A minibinder against a cyclic nucleotide-binding domain-containing protein, mutation by mutation

The target is the cyclic nucleotide-binding domain-containing protein from Rotaria sp. Silwood1; the sequence shown may be one domain of it.

Target sequence: MSLTGDDASIDPIEAEILSVRAMWEKLDTFLQEIPFFKQLGLEKIKRISERGEMKECLVGEILVRQNEIANLFYIILQGQANCYTESDGSLVPMAVLRCGDFFGGKSLFNNLPSVATVEAEDGLICFTMTDRAFQEELTPVIKQLQEAANQYRMFIEQQI

Starting binder, 64 residues: MRRRSDRFSEEQAREFEEITERLRELAARRFRQLYGEDSPRQTARARSFAFSIALEALLYLLAN

Computed backbone of the complex, before any changes:
Amino acid sequence: MSLTGDDASIDPIEAEILSVRAMWEKLDTFLQEIPFFKQLGLEKIKRISERGEMKECLVGEILVRQNEIANLFYIILQGQANCYTESDGSLVPMAVLRCGDFFGGKSLFNNLPSVATVEAEDGLICFTMTDRAFQEELTPVIKQLQEAANQYRMFIEQQI
Amino acid sequence: MRRRSDRFSEEQAREFEEITERLRELAARRFRQLYGEDSPRQTARARSFAFSIALEALLYLLAN
């Protein structure tokens, strides 16, 4: 398939198939570029991809709800999501999550409830895994991610 | 743009972007401290993961 755009009359079904394939290749490439996952090797990365699912999110869909357990781990492949907290009926913006960002996965946070809500914007597509699959495939990485989060907490406290 | 459909005010949208930019800069700085500037780990996707970790750390600090 040409990258120049000279193939503008692609059959809609073929275009959808190519889009799905591109998203899966994007995920594999993405995971290989993350040091925590790269150490696992190509075969493990493909197994991780196979155990997860692509999710096309609806605009406004709540993917993670503040004060609830996050049973899915998410990586954003396309689009954006808004991360915010609510206090006394007031919404406090915390971040816009974009392609490459992750969220959710209670095992990463000692099975504690989420402290923020993540809400999809239009066109959000995520790779998802159940927390169980995430834990089973990524056990060594989970400890490294938890340690990295502790280091960031200490660093952020120093910037206050 | 079509994806926000007026759910957030213009001020809130600006706050989302400003907070995000600040946190991404802070996460990138810490990532360089941990892995160095010439590390292959400086890819855009590695920095996105560092941002995600930093965001979670910030949220837990603000909740506690």
């Amino acid at each position: 398939m040409s990258l120049t755009g000279d193939d503008a009359s692609i059959d809609p079904i073929e275009a959808e198939i190519l889009s799905v394939r591109a998203m899966w290749e994007k995920l594999d490439t993405f995971l290989q570029e993350i040091p925590f996952f790269k150490q696992l090797g190509l075969e493990k990365i493909k197994r991780i991809s196979e155990r997860g699912e692509m999710k096309e999110c609806l605009v406004g869909e709540i993917l993670v709800r503040q004060n609830e357990i996050a049973n899915l781990f998410y990586i954003i492949l396309q689009g954006q999501a808004n991360c915010y907290t609510e206090s006394d009926g007031s919404l406090v913006p915390m971040a816009v999550l974009r392609c490459g960002d992750f969220f959710g996965g209670k095992s990463l946070f000692n099975n504690l409830p989420s402290v923020a809500t993540v809400e999809a914007e239009d066109g959000l597509i995520c790779f998802t895994m159940t927390d169980r699959a995430f834990q089973e495939e990524l056990t060594p990485v989970i400890k490294q991610l938890q340690e990295a989060a502790n280091q960031y907490r200490m660093f952020i406290e120093q910037q206050i | 743009m079509r994806r926000r459909s007026d759910r957030f005010s213009e001020e809130q949208a600006r706050e989302f972007e400003e907070i995000t930019e600040r946190l991404r800069e802070l996460a990138a700085r810490r990532f360089r401290q941990l892995y160095g500037e010439d590390s292959p780990r400086q890819t855009a996707r590695a920095r996105s993961f560092a941002f995600s970790i930093a965001l979670e750390a910030l949220l837990y600090l603000l909740a506690n």

Every structure, contact and outcome described here was computed by a model, and none was measured in an experiment.

The first mutant put Phe16→Tyr + Phe31→Leu + Leu61→Phe into the template, which at this point was the starting design. It was strongly disfavored by the calculation, and the template stayed as it was. Phe16 sits on the binder's first helix, against the target's Asn82, Tyr84, Pro93, Ala95 and Val96. Phe31, near the end of that helix, made only light contact with target Pro35 and Tyr152, while Leu61, late in the second helix, lay against Arg153, Ile156 and Glu157. The mutant could not be placed on the target reliably, so its new contacts cannot be read. A hydroxyl added at position 16, where the surroundings are largely apolar, may have been costly, but the three mutations were not separated.

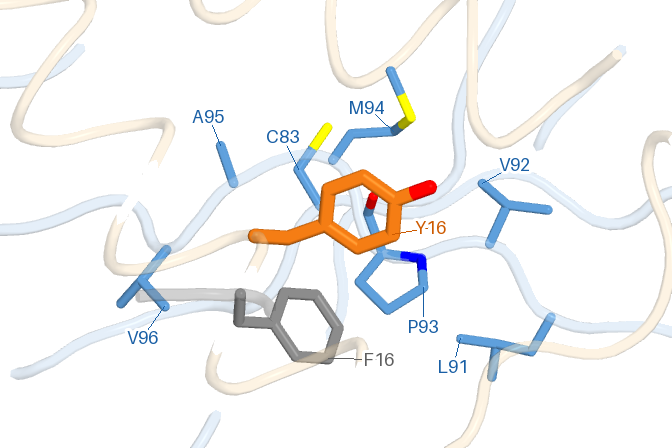
Close-up of Phe16→Tyr, laid onto the earlier design's pose, with the old side chain in gray, the new one in orange and target residues, including Tyr84's neighbors Cys83, Pro93, Ala95 and Val96, in blue. The close-ups each come from a single predicted structure, whose polar contacts are dashed; the text counts only contacts that most of the models share.

Next came Arg45→Val + Phe49→Ile, both on the second helix. Predicted binding was reduced, and the template was kept. Arg45 had formed a salt bridge with target Glu33 and lain against Phe30; Val45 touched Ile34 instead. Phe49 had been in contact with Ile34, Phe37 and Phe102, and Ile49 kept Ile34 and Phe102 while exchanging Phe37 for Phe36. Elsewhere, binder Leu34 gained a contact with Gln151. One plausible reason for the drop is that isoleucine, smaller and without an aromatic ring, filled the space at position 49 less well, though the change at 45 came with it.

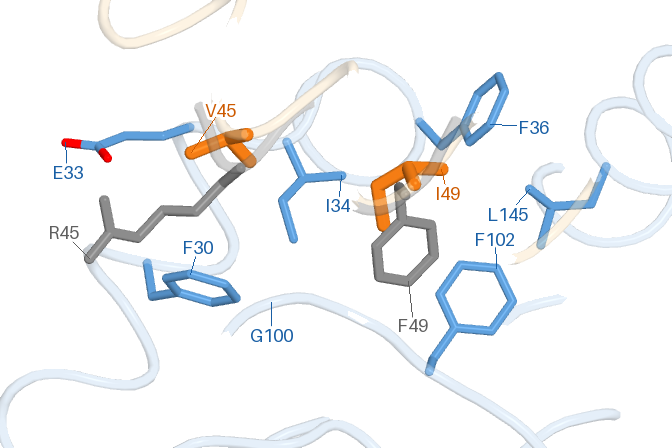
Close-up of Phe49→Ile and Arg45→Val, with target residues Phe30, Glu33, Ile34, Phe36, Gly100, Phe102 and Leu145.

Ala27→Lys + Arg41→Ile followed. By the score this mutant was far inferior, so it was not carried forward. Ala27 lies midway along the first helix, where its backbone hydrogen-bonded to target Tyr152. Arg41, in the loop joining the helices, only grazed Pro35. Again the model gave no dependable placement, leaving the new contacts unknown. The likelier trouble is Lys27, since a long, charged side chain replaced a methyl group right beside the target, but the pair was tested only together.

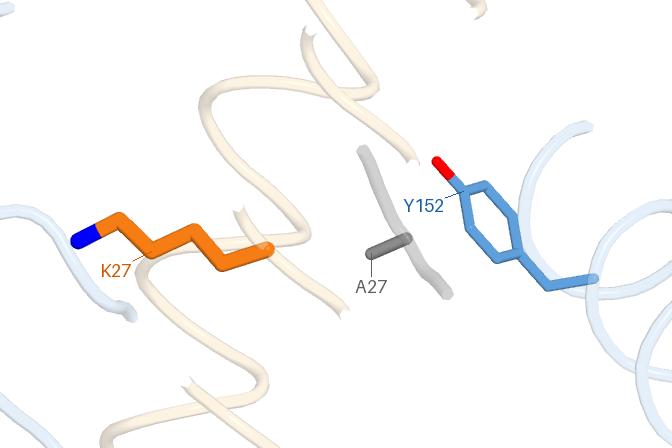
Close-up of Ala27→Lys, laid onto the earlier design's pose, with target residue Tyr152.

The fourth mutant had a single mutation, Thr43→Ser, in the loop just before the second helix. Predicted affinity rose, and this mutant became the template. Thr43 had rested against target Glu33, whereas Ser43 held no lasting contact with the target. Other parts of the interface shifted: binder Arg7 gained a hydrogen bond to Tyr84, Thr20 a contact with Val96 and Ala27 one with Tyr152, while Gln12 lost its contact with Pro93 and Arg29 its hydrogen bond to Gln159. Because the mutation was alone, the gain belongs to it, but the local contacts do not explain it.

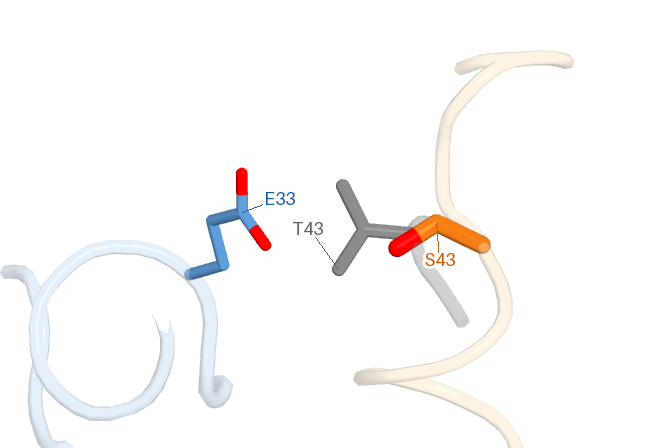
Close-up of Thr43→Ser, with target residue Glu33.

Three mutations on the second helix were then combined: Arg45→Gly + Ile53→Met + Leu58→Tyr. The combination was predicted to strengthen binding and replaced the template. Gly45 gave up the salt bridge to target Glu33 but hydrogen-bonded to that residue through its backbone. Met53 stayed against the same four residues as Ile53: Phe102, Ala148, Ala149 and Tyr152. Tyr58 kept Leu58's contact with Ile156 but not the one with Met94. Farther away, binder Leu26 reached Ile156, and Arg29 contacted Phe155 and hydrogen-bonded to Gln159. In exchange, Thr20 left Val96, Arg24 lost its side-chain hydrogen bond to the backbone of Val96, and Ala27 lost its backbone hydrogen bond to Tyr152. Methionine and tyrosine both suit a largely apolar surface, which may have helped, but no single mutation can be given the credit.

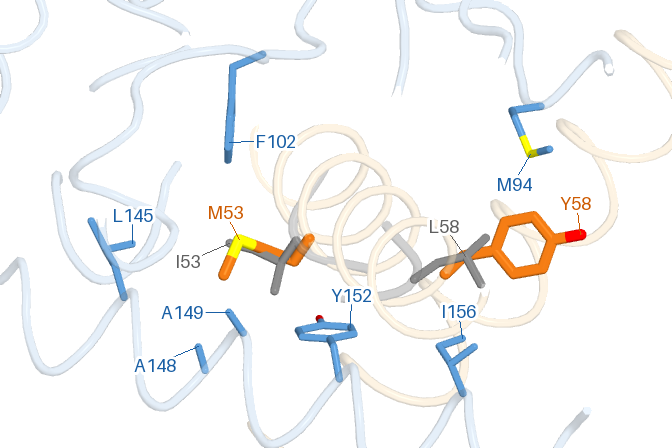
Close-up of Ile53→Met and Leu58→Tyr, with target residues Met94, Phe102, Leu145, Ala148, Ala149, Tyr152 and Ile156.

In the next mutant, Ile19→Arg + Ala27→Gly, both mutations fell on the first helix. The calculation favored it over the template, whose place it took. Ile19 had lain against target Pro93 and Met94. Arg19 remained against Met94, and its side chain hydrogen-bonded to the backbone of Pro93. At position 27 the alanine had touched Tyr152 only lightly, while Gly27 hydrogen-bonded to it through the backbone. Nearby, Arg30 gained a side-chain hydrogen bond to the backbone of Gln151, Phe31 a backbone hydrogen bond to Tyr152, and Ser43 a hydrogen bond to Glu33. Arginine can offer both a long apolar stem and a polar end, which fits what was seen at position 19, although the share owed to each mutation is unknown.

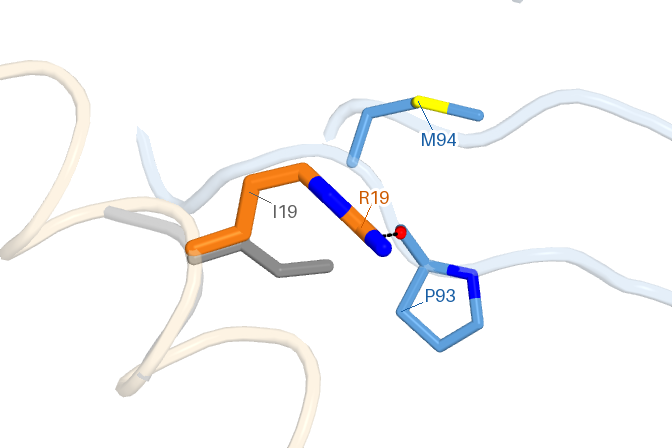
Close-up of Ile19→Arg, with target residues Pro93 and Met94.

Ala44→Pro + Leu62→Val touched the two ends of the second helix. Predicted binding was essentially unchanged, and the template stood. Position 44 made only faint contact with target Phe30 and Glu33, with alanine or proline alike. Leu62 had been in firm contact with Met94, and the shorter Val62 only skimmed it. Binder Arg4 also moved near Arg98, placing two positive charges close together. These contacts appear too minor to move the prediction.

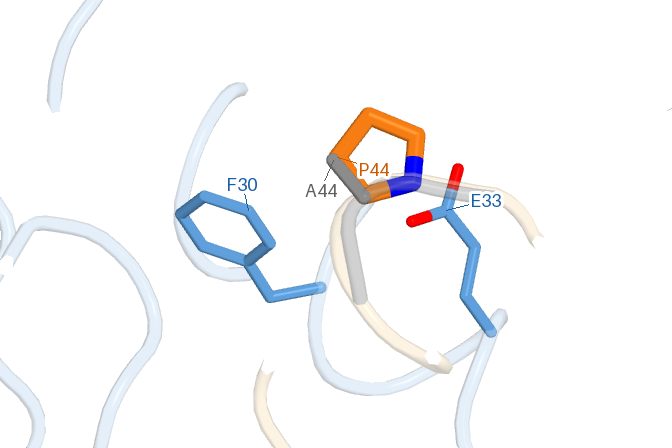
Close-up of Ala44→Pro, with target residues Phe30 and Glu33.

Tyr60→Glu, late in the second helix, was tested by itself. The calculation rated it level with the template, which was retained. Tyr60 had lain against target Arg153; Glu60 formed a salt bridge with that arginine and a hydrogen bond to Asn110. Meanwhile Ser43 lost its hydrogen bond to Glu33, and Phe49 its contact with Pro35. The attraction between opposite charges may have been offset by the contacts lost.

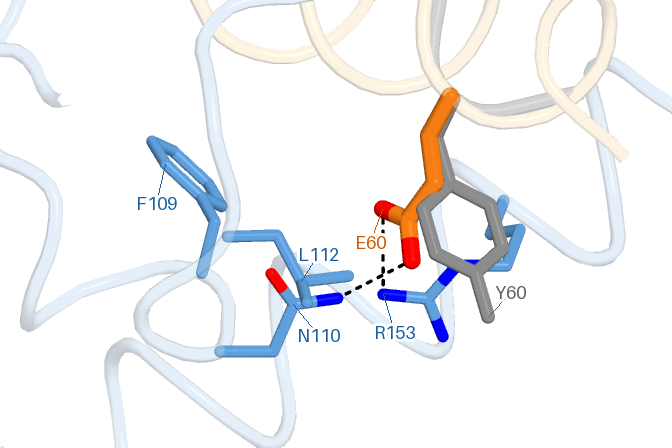
Close-up of Tyr60→Glu, with target residues Phe109, Asn110, Leu112 and Arg153.

Arg29→Glu + Ala44→Pro paired a first-helix mutation with the proline already seen at position 44. Predicted affinity neither rose nor fell appreciably, and the template did not change. Despite the reversed charge, Glu29 lay against target Phe155 just as Arg29 had, and Pro44 again made only faint contact with Phe30 and Glu33. The backbone hydrogen bond from Gly27 to Tyr152 and the one from Ser43 to Glu33 both disappeared. Since Phe155 is uncharged, the sign of the charge facing it probably matters little.

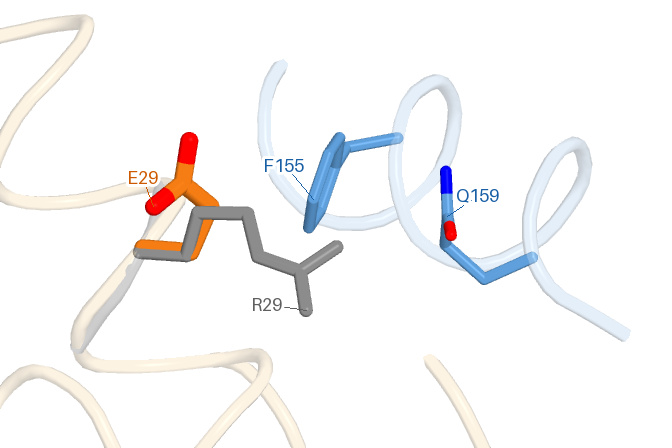
Close-up of Arg29→Glu, with target residues Phe155 and Gln159.

The same position 29 mutation was next joined to the glutamate at 60, as Arg29→Glu + Tyr60→Glu. By the score it was neither superior nor inferior, so the template remained. Glu29 once more kept its contact with target Phe155. Glu60 hydrogen-bonded to Asn110 but this time formed no salt bridge with Arg153, and Ser43 lost its hydrogen bond to Glu33. Two added negative charges brought no predicted benefit, perhaps because only one of them found a polar partner on the target.

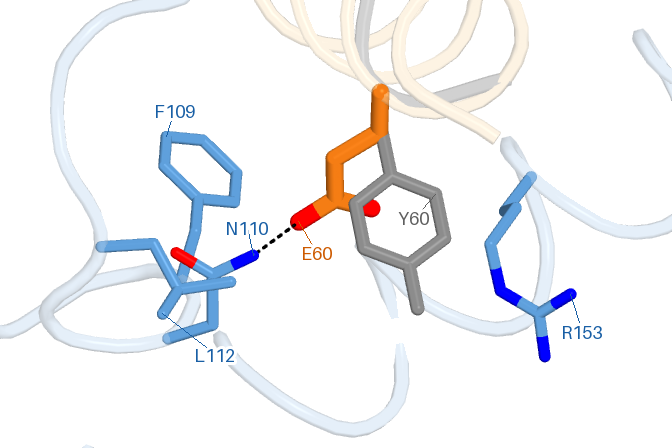
Close-up of Tyr60→Glu, with target residues Phe109, Asn110, Leu112 and Arg153.

Glu37→Pro, in the loop after the first helix, was another single mutation. It left predicted binding where it was, and the template was kept. Neither the glutamate nor the proline held any lasting contact with the target, which is probably why the exchange had so little effect.

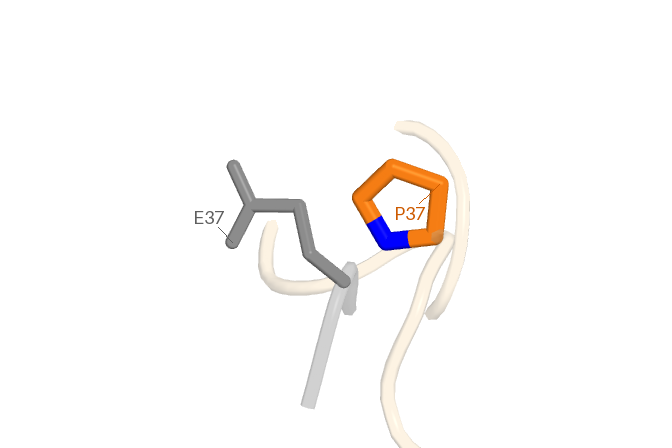
Close-up of Glu37→Pro, where no target residue is close enough to be drawn.

The following mutant carried Arg7→Phe + Ser48→Arg, the first in the loop near the binder's start and the second on its second helix. It was predicted to weaken binding, and the template was not replaced. Arg7 had paired with target Glu119 in a salt bridge and hydrogen-bonded to Tyr84; Phe7 held on to neither. Ser48 had hydrogen-bonded through its side chain to the backbone of Cys99, and also to Asp101, while resting against Gly100. Arg48 kept Gly100, gained Phe30 and formed a salt bridge with Glu33, but both serine hydrogen bonds were gone, as was the one from Ser43 to Glu33. Phenylalanine has no charge to offer Glu119, which probably contributed, though the effect of Arg48 was not isolated.

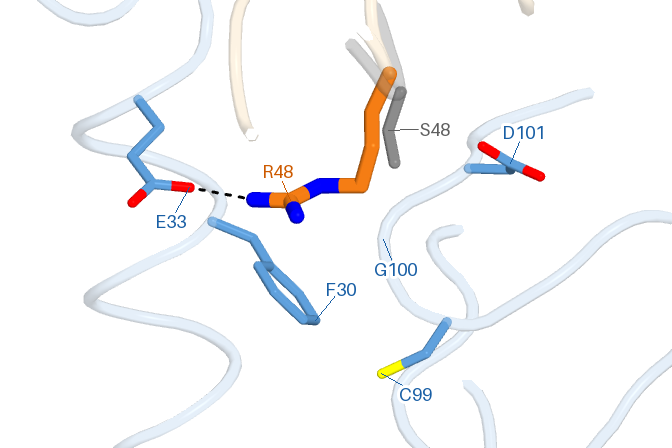
Close-up of Ser48→Arg, with target residues Phe30, Glu33, Cys99, Gly100 and Asp101.

With Arg30→Leu, alone on the first helix, predicted affinity held steady and the template carried on. Arg30 had hydrogen-bonded to target Gln151, including its backbone, and lain against Tyr152 and Phe155. Leu30 lost the hydrogen bonds and kept both aromatic neighbors, while binder Leu34 lost its contact with Tyr152. Leucine's apolar contact with the two rings may have made up for the polar contacts it cannot form.

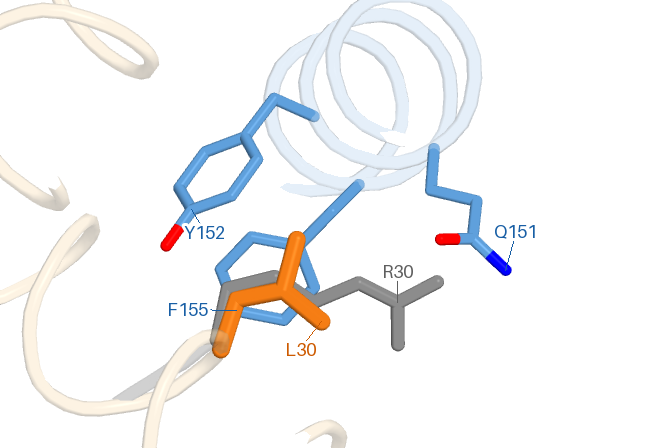
Close-up of Arg30→Leu, with target residues Gln151, Tyr152 and Phe155.

Leu26→Met + Phe49→Leu + Glu56→Asp spanned both helices. This mutant was inferior by the score, and the template was left alone. Met26 kept target Ile156 and Gln159 but lost Phe155. Leu49 kept Ile34, Pro35 and Phe102, lost Leu145 and gained Phe36. Asp56 remained against Phe109 and added a salt bridge with Arg153. Binder Tyr35 lost its contact with Phe36, and the hydrogen bonds of Ser43 and Ser48 shifted to the backbones of Glu33 and Gly100. As with Ile49 earlier, a smaller, non-aromatic side chain stood in for Phe49 in a weaker prediction, which hints that the ring matters, but here too it had company.

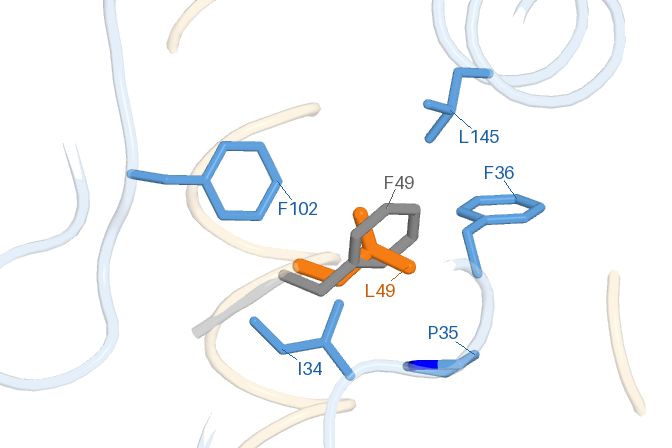
Close-up of Phe49→Leu, with target residues Ile34, Pro35, Phe36, Phe102 and Leu145.

Glu17→Gln + Phe31→Leu, both on the first helix, gave a mutant that the calculation could not separate from the template, so nothing was carried forward. Gln17, being neutral, lost the salt bridge that Glu17 had made with target Arg98. Leu31 lost Phe31's contact with Pro35 and its backbone hydrogen bond to Tyr152, which it now merely brushed. Hydrogen bonds from Gly27 to Tyr152 and from Arg30 to Gln151 went too. New contacts appeared from Arg24 to Arg98, Gln33 to Phe155 and Ala50 to Tyr152, and they may have balanced the losses.

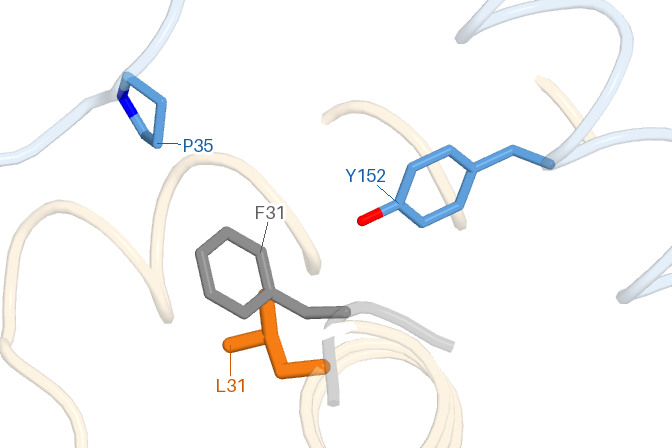
Close-up of Phe31→Leu, with target residues Pro35 and Tyr152.

Tyr35→Phe + Glu56→Arg came next, one on each helix. Predicted binding did not shift, and the template was retained. Phe35 lay against target Pro35 and Phe36 exactly as Tyr35 had, so the hydroxyl seems dispensable. Arg56 kept the contact with Phe109 and added a side-chain hydrogen bond to the backbone of Gly104, while Ser43 lost its hydrogen bond to Glu33.

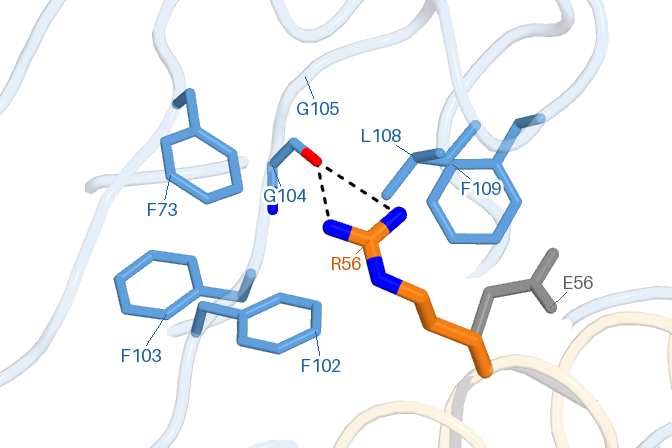
Close-up of Glu56→Arg, with target residues Phe73, Phe102, Phe103, Gly104, Gly105, Leu108 and Phe109.

Arg22→Lys + Gly27→Tyr + Tyr58→Arg then altered two first-helix positions and one on the second. Predicted affinity fell steeply, and the template was unchanged. Lys22 lost the side-chain hydrogen bond that Arg22 had made to the backbone of target Gln159. Tyr27 lay against Ile156 but gave up glycine's backbone hydrogen bond to Tyr152. Arg58 kept only Ile156, where Tyr58 had also met Met94 and Ile160. Binder Leu26, Arg29 and Arg30 each lost a contact as well, outweighing, it seems, small gains by Thr20, Arg24 and Phe49. The large side chain at 27 is a reasonable suspect, as lysine there also went with a steep fall, but both times other mutations were present.

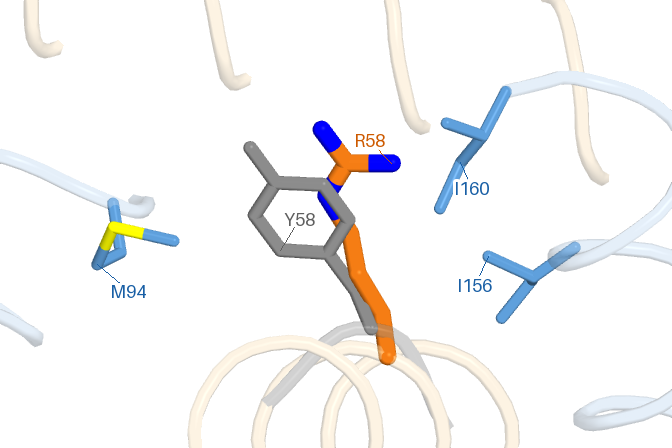
Close-up of Tyr58→Arg, with target residues Met94, Ile156 and Ile160.

The best design overall was therefore the Ile19→Arg + Ala27→Gly mutant, which also carries Thr43→Ser, Arg45→Gly, Ile53→Met and Leu58→Tyr. Its predicted affinity is far above that of the starting design.

Final binder: MRRRSDRFSEEQAREFEERTERLRELGARRFRQLYGEDSPRQSAGARSFAFSMALEAYLYLLAN

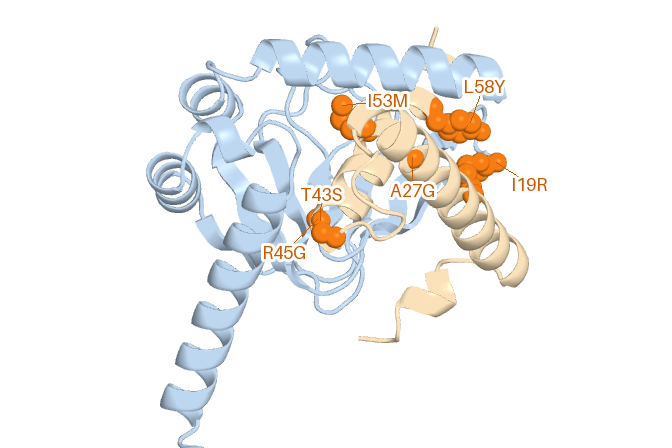
The whole final complex, with the target in pale blue, the binder in pale orange and the side chains that differ from the start as orange spheres.

Taken together, the predictions favor a two-helix binder whose apolar side chains cover the target's strand residues Pro93 to Val96 and its last helix around Tyr152 and Ile156. On the first helix, Phe16 meets the strands and is best left as it is, given the steep fall in the one mutant that altered it. Position 19 suits arginine, which reaches both Met94 and the backbone of Pro93. Position 27 calls for something very small, ideally glycine, beside Tyr152; lysine and tyrosine are to be avoided there.

On the second helix, position 49 wants phenylalanine against Ile34 and Phe102, since both smaller replacements appeared in weaker mutants. Methionine at 53 and tyrosine at 58 suit the apolar surface, and arginine at 58 looks risky. Position 45 works as glycine, so a salt bridge to Glu33 is not essential there. Serine is favored at 43, the one improvement traced to a single mutation, and serine at 48 and arginine at 7 are worth keeping for their polar contacts with Cys99, Asp101, Tyr84 and Glu119. Most of these lessons come from combined mutations and remain tentative.

Positions 29, 30, 35, 37, 44, 60 and 62 tolerated the changes tried, as did 17 and 31 when altered together in the later template. They leave room to adjust other properties, but the predictions give little reason to expect stronger binding from them.